Scientist: What surface does this nanobody cover on its target, an ABM domain-containing protein from Pseudomonas?

The target sequence is: MLMQTHITVLDAPPGRCEELGGYLRDLLEPVRGLEGCVAFELHRDRQRWQLLGSWRSNADLDRYFHAPLLQEVLDSAWRSGAIQHLESRAA

The starting nanobody is: EVQLVESGGGLVQPGGSLRLSCAASGFAFSYYVMSWVRQAPGKGLEWIGRINPLGNTKYNPSLQSLVTISRDNSKNTLYLQMNSLRAEDTATYYCARGGSENIPDLDYWGQGTTVTVSS

Here is the predicted structure of the unmutated complex.
Amino acid sequence: MLMQTHITVLDAPPGRCEELGGYLRDLLEPVRGLEGCVAFELHRDRQRWQLLGSWRSNADLDRYFHAPLLQEVLDSAWRSGAIQHLESRAA
Amino acid sequence: EVQLVESGGGLVQPGGSLRLSCAASGFAFSYYVMSWVRQAPGKGLEWIGRINPLGNTKYNPSLQSLVTISRDNSKNTLYLQMNSLRAEDTATYYCARGGSENIPDLDYWGQGTTVTVSS
Repeated sequence: MLMQTHITVLDAPPGRCEELGGYLRDLLEPVRGLEGCVAFELHRDRQRWQLLGSWRSNADLDRYFHAPLLQEVLDSAWRSGAIQHLESRAA
Repeated sequence: EVQLVESGGGLVQPGGSLRLSCAASGFAFSYYVMSWVRQAPGKGLEWIGRINPLGNTKYNPSLQSLVTISRDNSKNTLYLQMNSLRAEDTATYYCARGGSENIPDLDYWGQGTTVTVSS
């Protein structure tokens, strides 16, 4: 069975890196509880945040991208101006 | 404010090709699953397909050979490439936020762009 892994890289505007981190930390416990989640981690590389996820299937990964909590957290961070750049890719 | 603006529609001859664009703003486009939907004159809405943030697609099986969905996350833009167009492909084409084949579950929509396939 092939694991589906992804990385999401996020940058905040200058001076707001910790504020963005606060939004992202709220995802960890709920996402780890989703069906098919093998791992979900938040890492900081200098002034960037990285979300790393591993999922049992493409269907589980697609369900993650549709999750209401994920959308609410990202919408909140976006509306507050805490996200300057966001990119997702397969890892 | 979430905004989706389609463009690229127009008149095309049967057998022709067309690429539609959807410019997105007001949300983290790179992190959302996006869909294309169409509506032929006098007909209901027909889901075309979806694309997730990683570029993986799923299509309506009846349209799969006709269409290709792509995205450029650096430009906040969604694309629909259509080939070998027929008169029955005449429709208004919409981009929408979300990946649900249950069309009412798509939460934000563009105004649509009209494609007319006529000899």

Colleague: It covers a helical stretch of the target, including D62, F65, H66, D75 and W78, along with strand residues such as T8 and L86. Numbering runs sequentially along each chain, with no antibody scheme. All structures and binding outcomes here are computed predictions, and none is measured.

Scientist: Each round is compared with the incumbent, the best design so far. What does the nanobody replacement P53L do?

Colleague: It is predicted to bind far worse. P53, in CDR2, rests against target F65, and with leucine no reliable complex emerges. Proline's compact ring or its restraint on the backbone may suit this spot. The starting design stays.

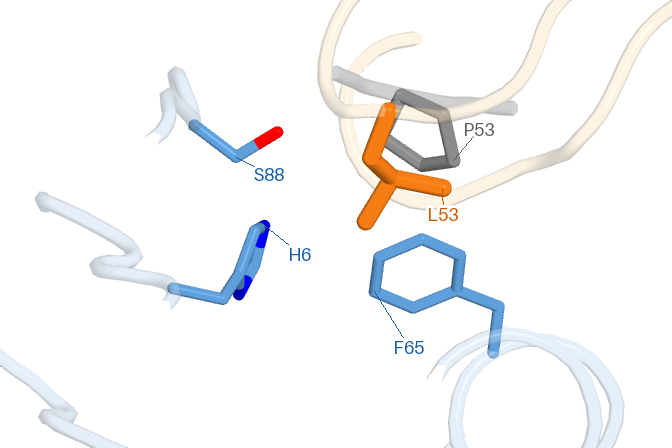
P53L near target H6, F65 and S88, with the old side chain gray, the new one orange and target residues blue. In every panel, a dashed line is a polar contact in that particular model; some don't hold up in repeat predictions, and the text doesn't count them.

Scientist: What about F27Y+G99L?

Colleague: The pair comes out about level in the prediction and is not kept. In CDR1, F27 grazes target W78, and tyrosine grazes D75 too. In CDR3, G99 hardly reaches target H66, whereas leucine hydrogen-bonds to it through the backbone and lies against P68 and Q71. Those added contacts bring no evident benefit.

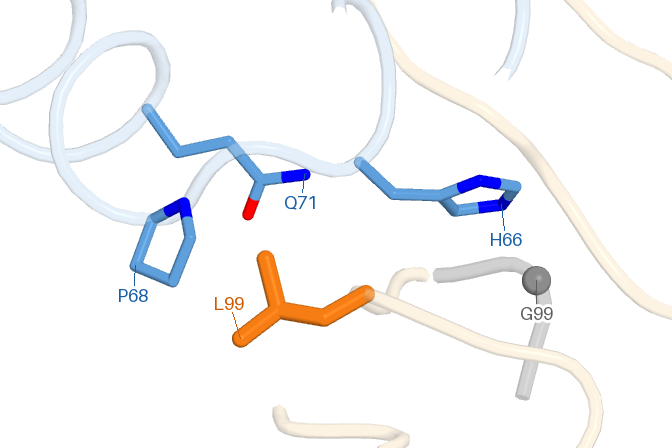
G99L near target H66, P68 and Q71, with the old binder laid onto the new pose.

Scientist: How does Y32S+P53F fare?

Colleague: It underperforms badly in silico. The incumbent's Y32, in CDR1, leans on target Q71 and hydrogen-bonds to D75, while its P53 meets target F65. The variant has no dependable placement. Losing proline is a plausible cause, though this round cannot separate the replacements.

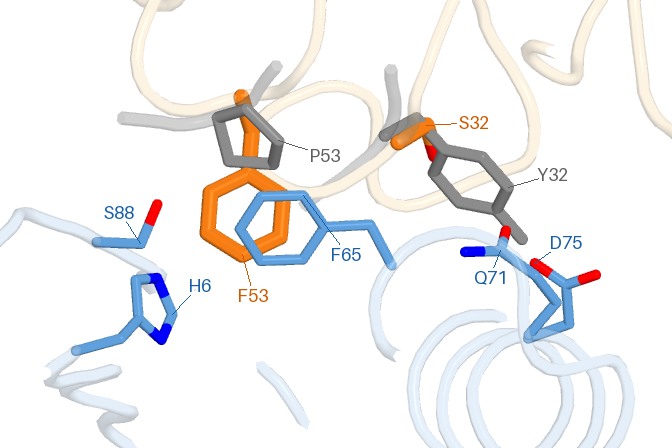
Y32S+P53F with target H6, F65, Q71, D75 and S88.

Scientist: And A28L?

Colleague: That is predicted to improve binding, and it becomes the incumbent. Alanine in CDR1 contacts target W78, while leucine also reaches L74 and L86. Covering more of this hydrophobic patch may outweigh the loss of the backbone hydrogen bond from binder G26 to target W78.

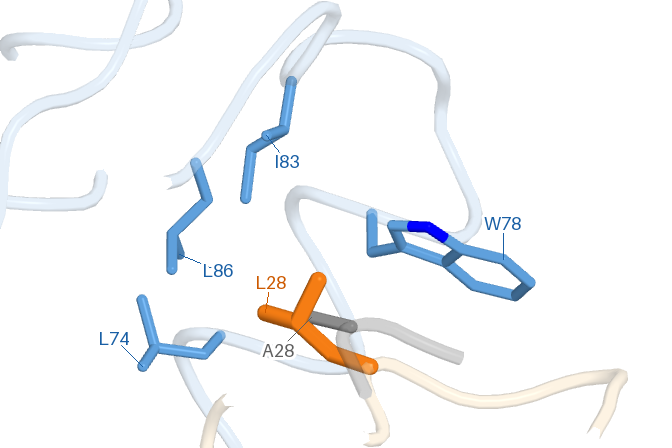
A28L among target L74, W78, I83 and L86.

Scientist: What happens with L28F?

Colleague: It comes out far behind in the prediction, so leucine stays. The fit against target L74, W78 and L86 gives way to an uncertain docking arrangement. Phenylalanine is hydrophobic too, but its rigid ring may be too bulky here.

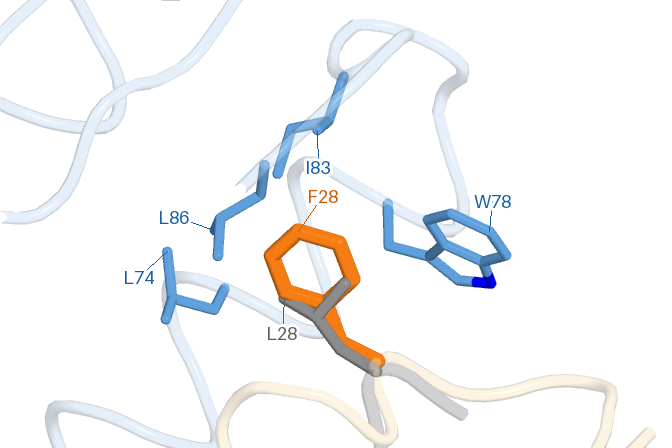
L28F among target L74, W78, I83 and L86.

Scientist: What does Y31V+P53R do?

Colleague: Predicted binding is far worse, with no credible bound structure. Y31 in CDR1 nestles among target H6, T8, Y64, F65, L70, L74 and L86, hydrogen-bonding to T8 and Y64. Valine lacks both its reach and its hydroxyl, while arginine puts a charge where proline meets target F65. Either could contribute.

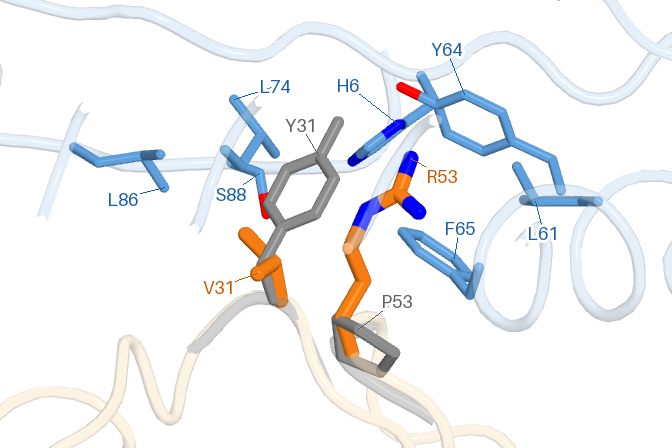
Y31V+P53R laid onto the earlier design's pose, with target H6, L61, Y64, F65, L74, L86 and S88.

Scientist: How about V33S?

Colleague: It performs about the same in silico, and valine stays. Both side chains at this CDR1 position sit against target H66, suggesting that a small polar residue can serve that contact too.

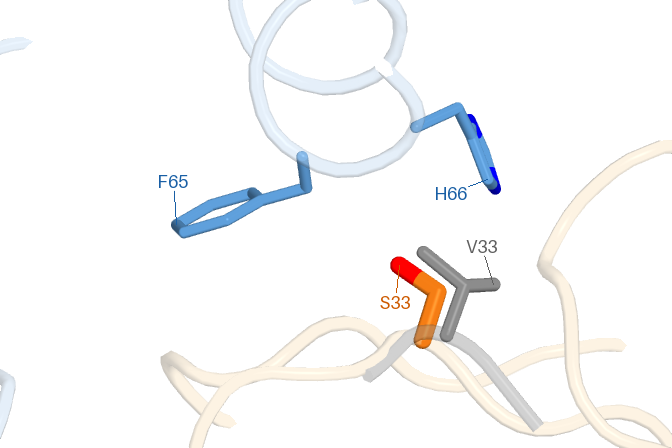
V33S beside target F65 and H66.

Scientist: And Y31A+P53F?

Colleague: This pair is predicted to impair binding severely, and no trustworthy complex results. Alanine removes the ring and hydroxyl that engage the pocket around target Y64, and phenylalanine again displaces the proline beside target F65. Their separate costs remain unknown.

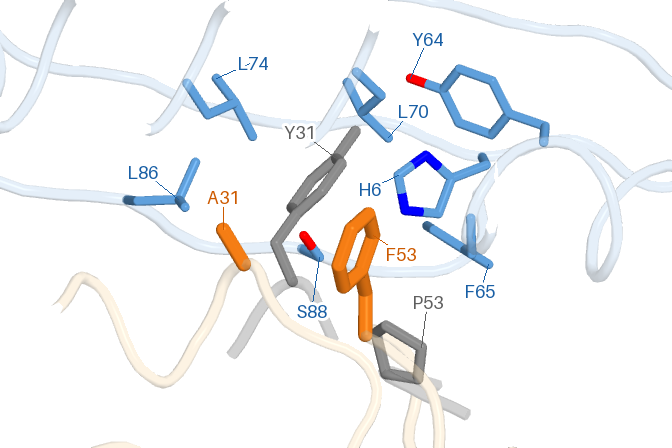
Y31A+P53F with target H6, Y64, F65, L70, L74, L86 and S88.

Scientist: What comes of Y32S+L54I?

Colleague: It comes out far ahead in the prediction, and both replacements carry forward. Serine gives up tyrosine's hydrogen bond to target D75 and only brushes Q71. In CDR2, L54 contacts target H6, F65 and R89, whereas isoleucine settles against L61 and F65.

Elsewhere, binder R97 gains a salt bridge to target D75, and binder V33 and R50 gain contacts with target F65 and H66, respectively. The smaller serine may give arginine access to the acid, and isoleucine's branching may suit the hydrophobic helix surface, but neither replacement earns the credit alone.

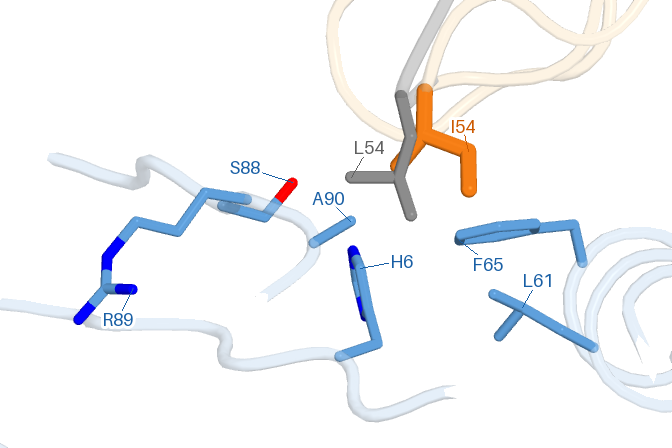
L54I with target H6, L61, F65, S88, R89 and A90.

Scientist: What does F27V do?

Colleague: Predicted binding is essentially unchanged, so F27 stays. Either residue only skims target W78. Binder D107 now lies near the similarly charged target D75, with no apparent net penalty.

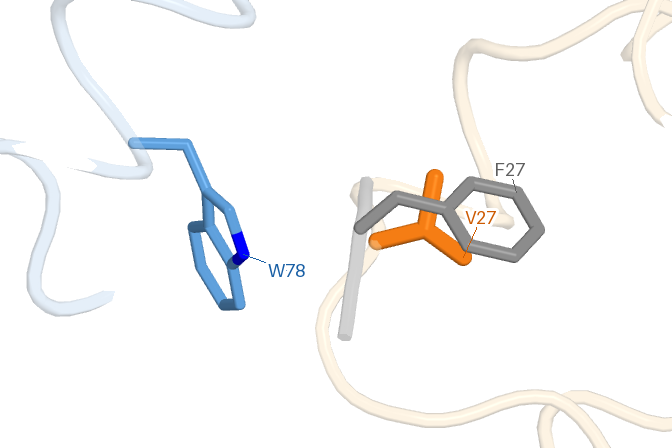
F27V beside target W78.

Scientist: How does P53I+N56T compare?

Colleague: It underperforms the incumbent by a wide margin in silico. Isoleucine still meets target F65, while threonine in CDR2 loses asparagine's faint touch on target N58. Binder R50 gains a hydrogen bond to target H66, and binder R97 reaches target Q71. However, binder L28 loses target L86, and binder Y31 loses target Y64 and F65. Replacing proline may disturb how the neighboring loop sits.

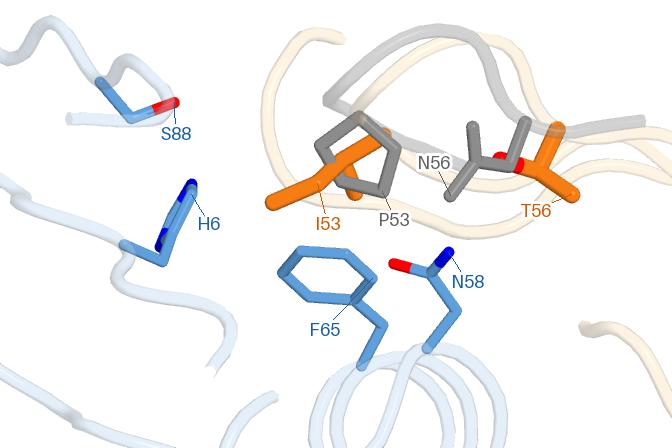
P53I+N56T with target H6, N58, F65 and S88.

Scientist: And G26A?

Colleague: The prediction is roughly a tie, and glycine remains. Both residues make only glancing contact with target W78, so the added methyl seems to offer little.

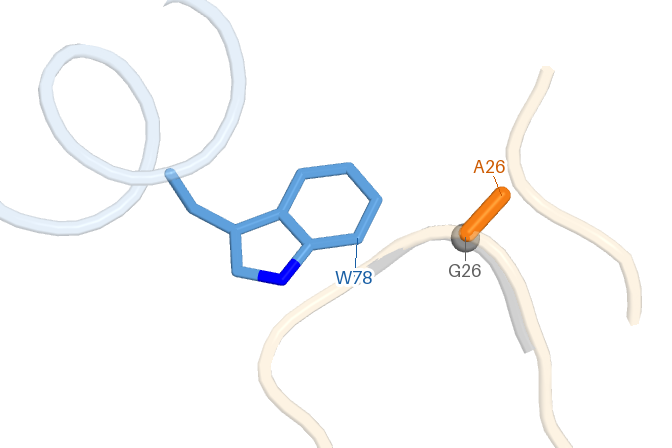
G26A beside target W78.

Scientist: What about S30I?

Colleague: It is predicted to bind about as well as the incumbent and is not adopted. Serine in CDR1 grazes target L86 and S88, while isoleucine rests on L86. That hydrophobic pairing looks sensible but brings no clear advantage.

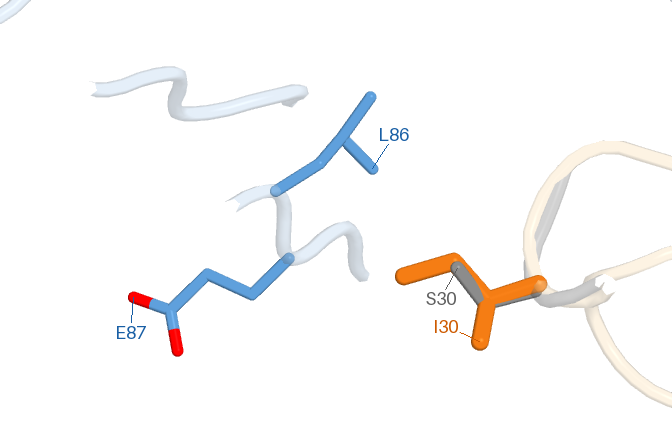
S30I near target L86 and E87.

Scientist: What happens with V33T+R50H?

Colleague: Together they come out far behind in the prediction. Threonine keeps valine's contact with target H66 but loses F65. In CDR2, R50 forms a salt bridge with target D62 and lies against H66, while the shorter histidine only hydrogen-bonds to D62. Reduced coverage of this helix may matter, but the cost cannot be assigned to either replacement.

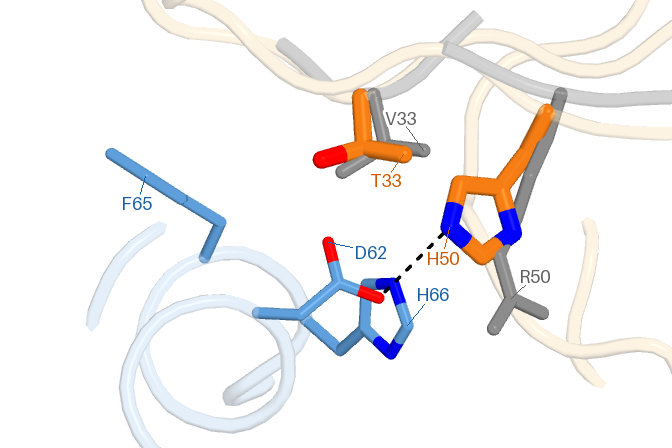
V33T+R50H with target D62, F65 and H66.

Scientist: How does L28Y+R97K fare?

Colleague: It is predicted to bind much worse. Binder residue 28 leaves target L74, W78 and L86 for D62 and F65, hydrogen-bonding to D62. Binder residue 97, at the base of CDR3, trades its salt bridge with target D75 for a hydrogen bond to the backbone of S88. Binder N52 also loses its hydrogen bond to target D62, and binder I54 loses target F65. Such different partners suggest that the whole nanobody has reoriented.

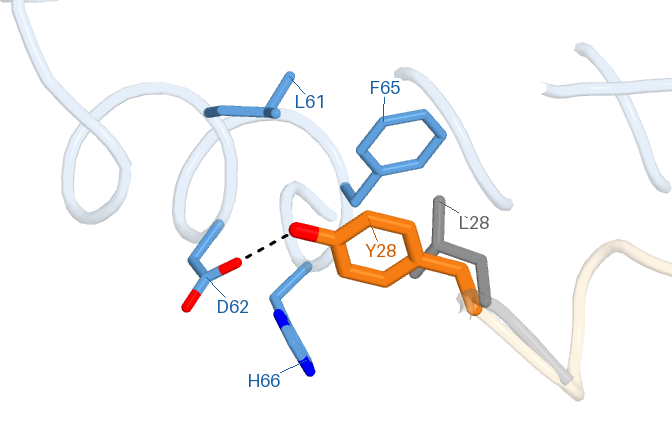
L28Y near target L61, D62, F65 and H66, with the old binder laid onto the new pose.

Scientist: And L28A+N56T?

Colleague: This outperforms the incumbent in silico, and both replacements are kept. Alanine retains target W78 but gives up L74 and L86, and threonine loses the light contact with target N58. Binder R97 gains contact with target Q71, while binder R50 loses its salt bridge to target D62. These contacts do not readily explain the gain, especially as leucine is favored over alanine in the earlier background.

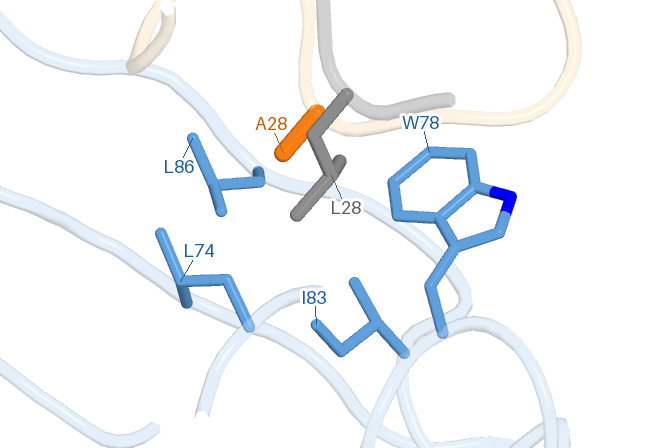
L28A among target L74, W78, I83 and L86.

Scientist: What does F27L+N52R do?

Colleague: It is predicted to impair binding greatly, leaving no convincing placement. F27 only brushes target W78, whereas N52 in CDR2 hydrogen-bonds to target D62 and lies against F65. Since position 27 tolerates other residues, the likelier cause is a long arginine crowding asparagine's place.

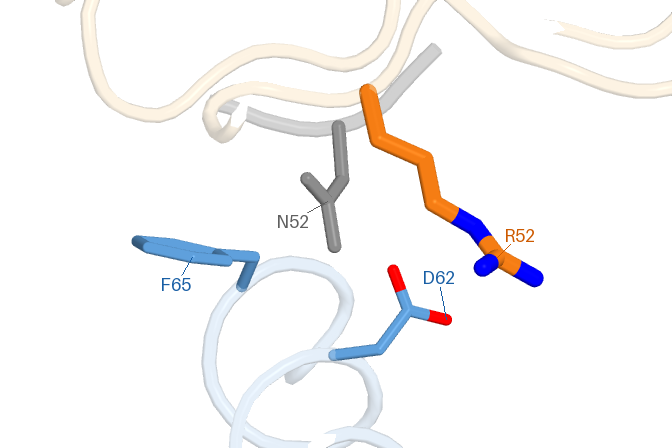
N52R beside target D62 and F65.

Scientist: How about V33I+R97N?

Colleague: The variant falls far behind in the prediction. Isoleucine preserves valine's contacts with target F65 and H66, but asparagine loses arginine's hold on target Q71 and D75. Binder R50 also loses target H66, although binder S30 gains hydrogen bonds to the backbone of target L86 and, through its own backbone, to S88. The missing salt bridge is a plausible cause, though it is not isolated.

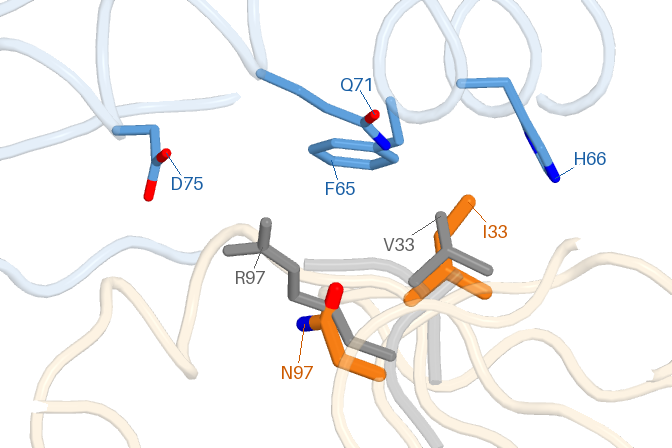
V33I+R97N with target F65, H66, Q71 and D75.

Scientist: And Y31P+I54R?

Colleague: It underperforms heavily in silico, and the nanobody shifts on the target. Of tyrosine's broad contacts, proline keeps only target L74 and L86, with no hydrogen bonds to T8 or Y64. Arginine still lies against target L61 and F65, as isoleucine does. Vacating the tyrosine pocket and bringing charge to a hydrophobic patch could both hurt.

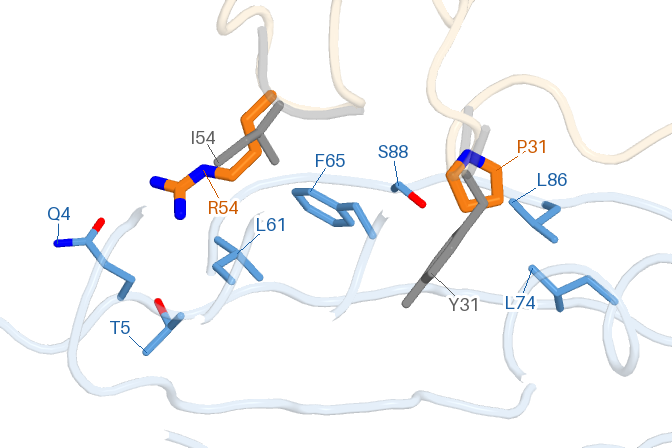
Y31P+I54R with target Q4, T5, L61, F65, L74, L86 and S88.

Scientist: Which design ranks highest overall?

Colleague: The one carrying Y32S+L54I+N56T, with position 28 back at alanine. It is predicted to bind far better than the start, and its interface is modelled with confidence.

Its sequence is: EVQLVESGGGLVQPGGSLRLSCAASGFAFSYSVMSWVRQAPGKGLEWIGRINPIGTTKYNPSLQSLVTISRDNSKNTLYLQMNSLRAEDTATYYCARGGSENIPDLDYWGQGTTVTVSS

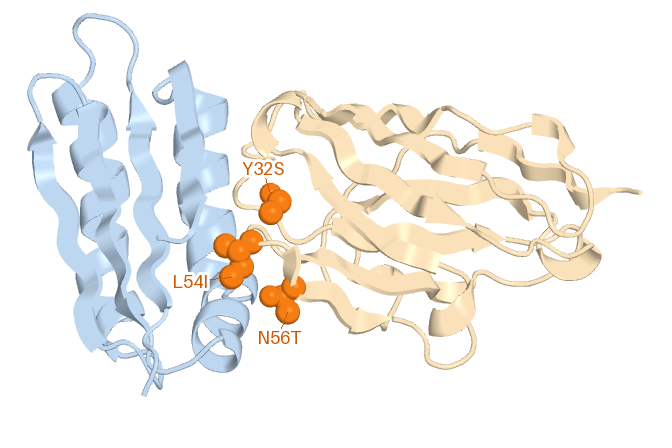
The whole final complex, with the target pale blue, the binder pale orange and side chains that differ from the start as orange spheres.

Scientist: So what does this target want from a binder?

Colleague: The predictions favor a tyrosine at binder position 31, its ring lodged between the target's helices and strands, with hydrogen bonds to target T8 and Y64. Around target F65, they favor compact nonpolar side chains at binder V33, P53 and I54, with a short polar N52 bonding to target D62. They also favor a long, positive R97 reaching target D75, alongside a small S32. Most of these preferences rest on paired replacements, and binder T56 has no steady contact to explain its presence.

Beside target W78, alanine or leucine suits binder position 28, depending on the background. Binder positions 26, 27 and 30 tolerate some change without gain. The predictions argue against aromatic residues at 28 and against replacing P53, and, less directly, against stripping the ring from Y31, lengthening N52 or shortening R50 or R97. They favor preserving this central fit over simply adding contacts at its edge.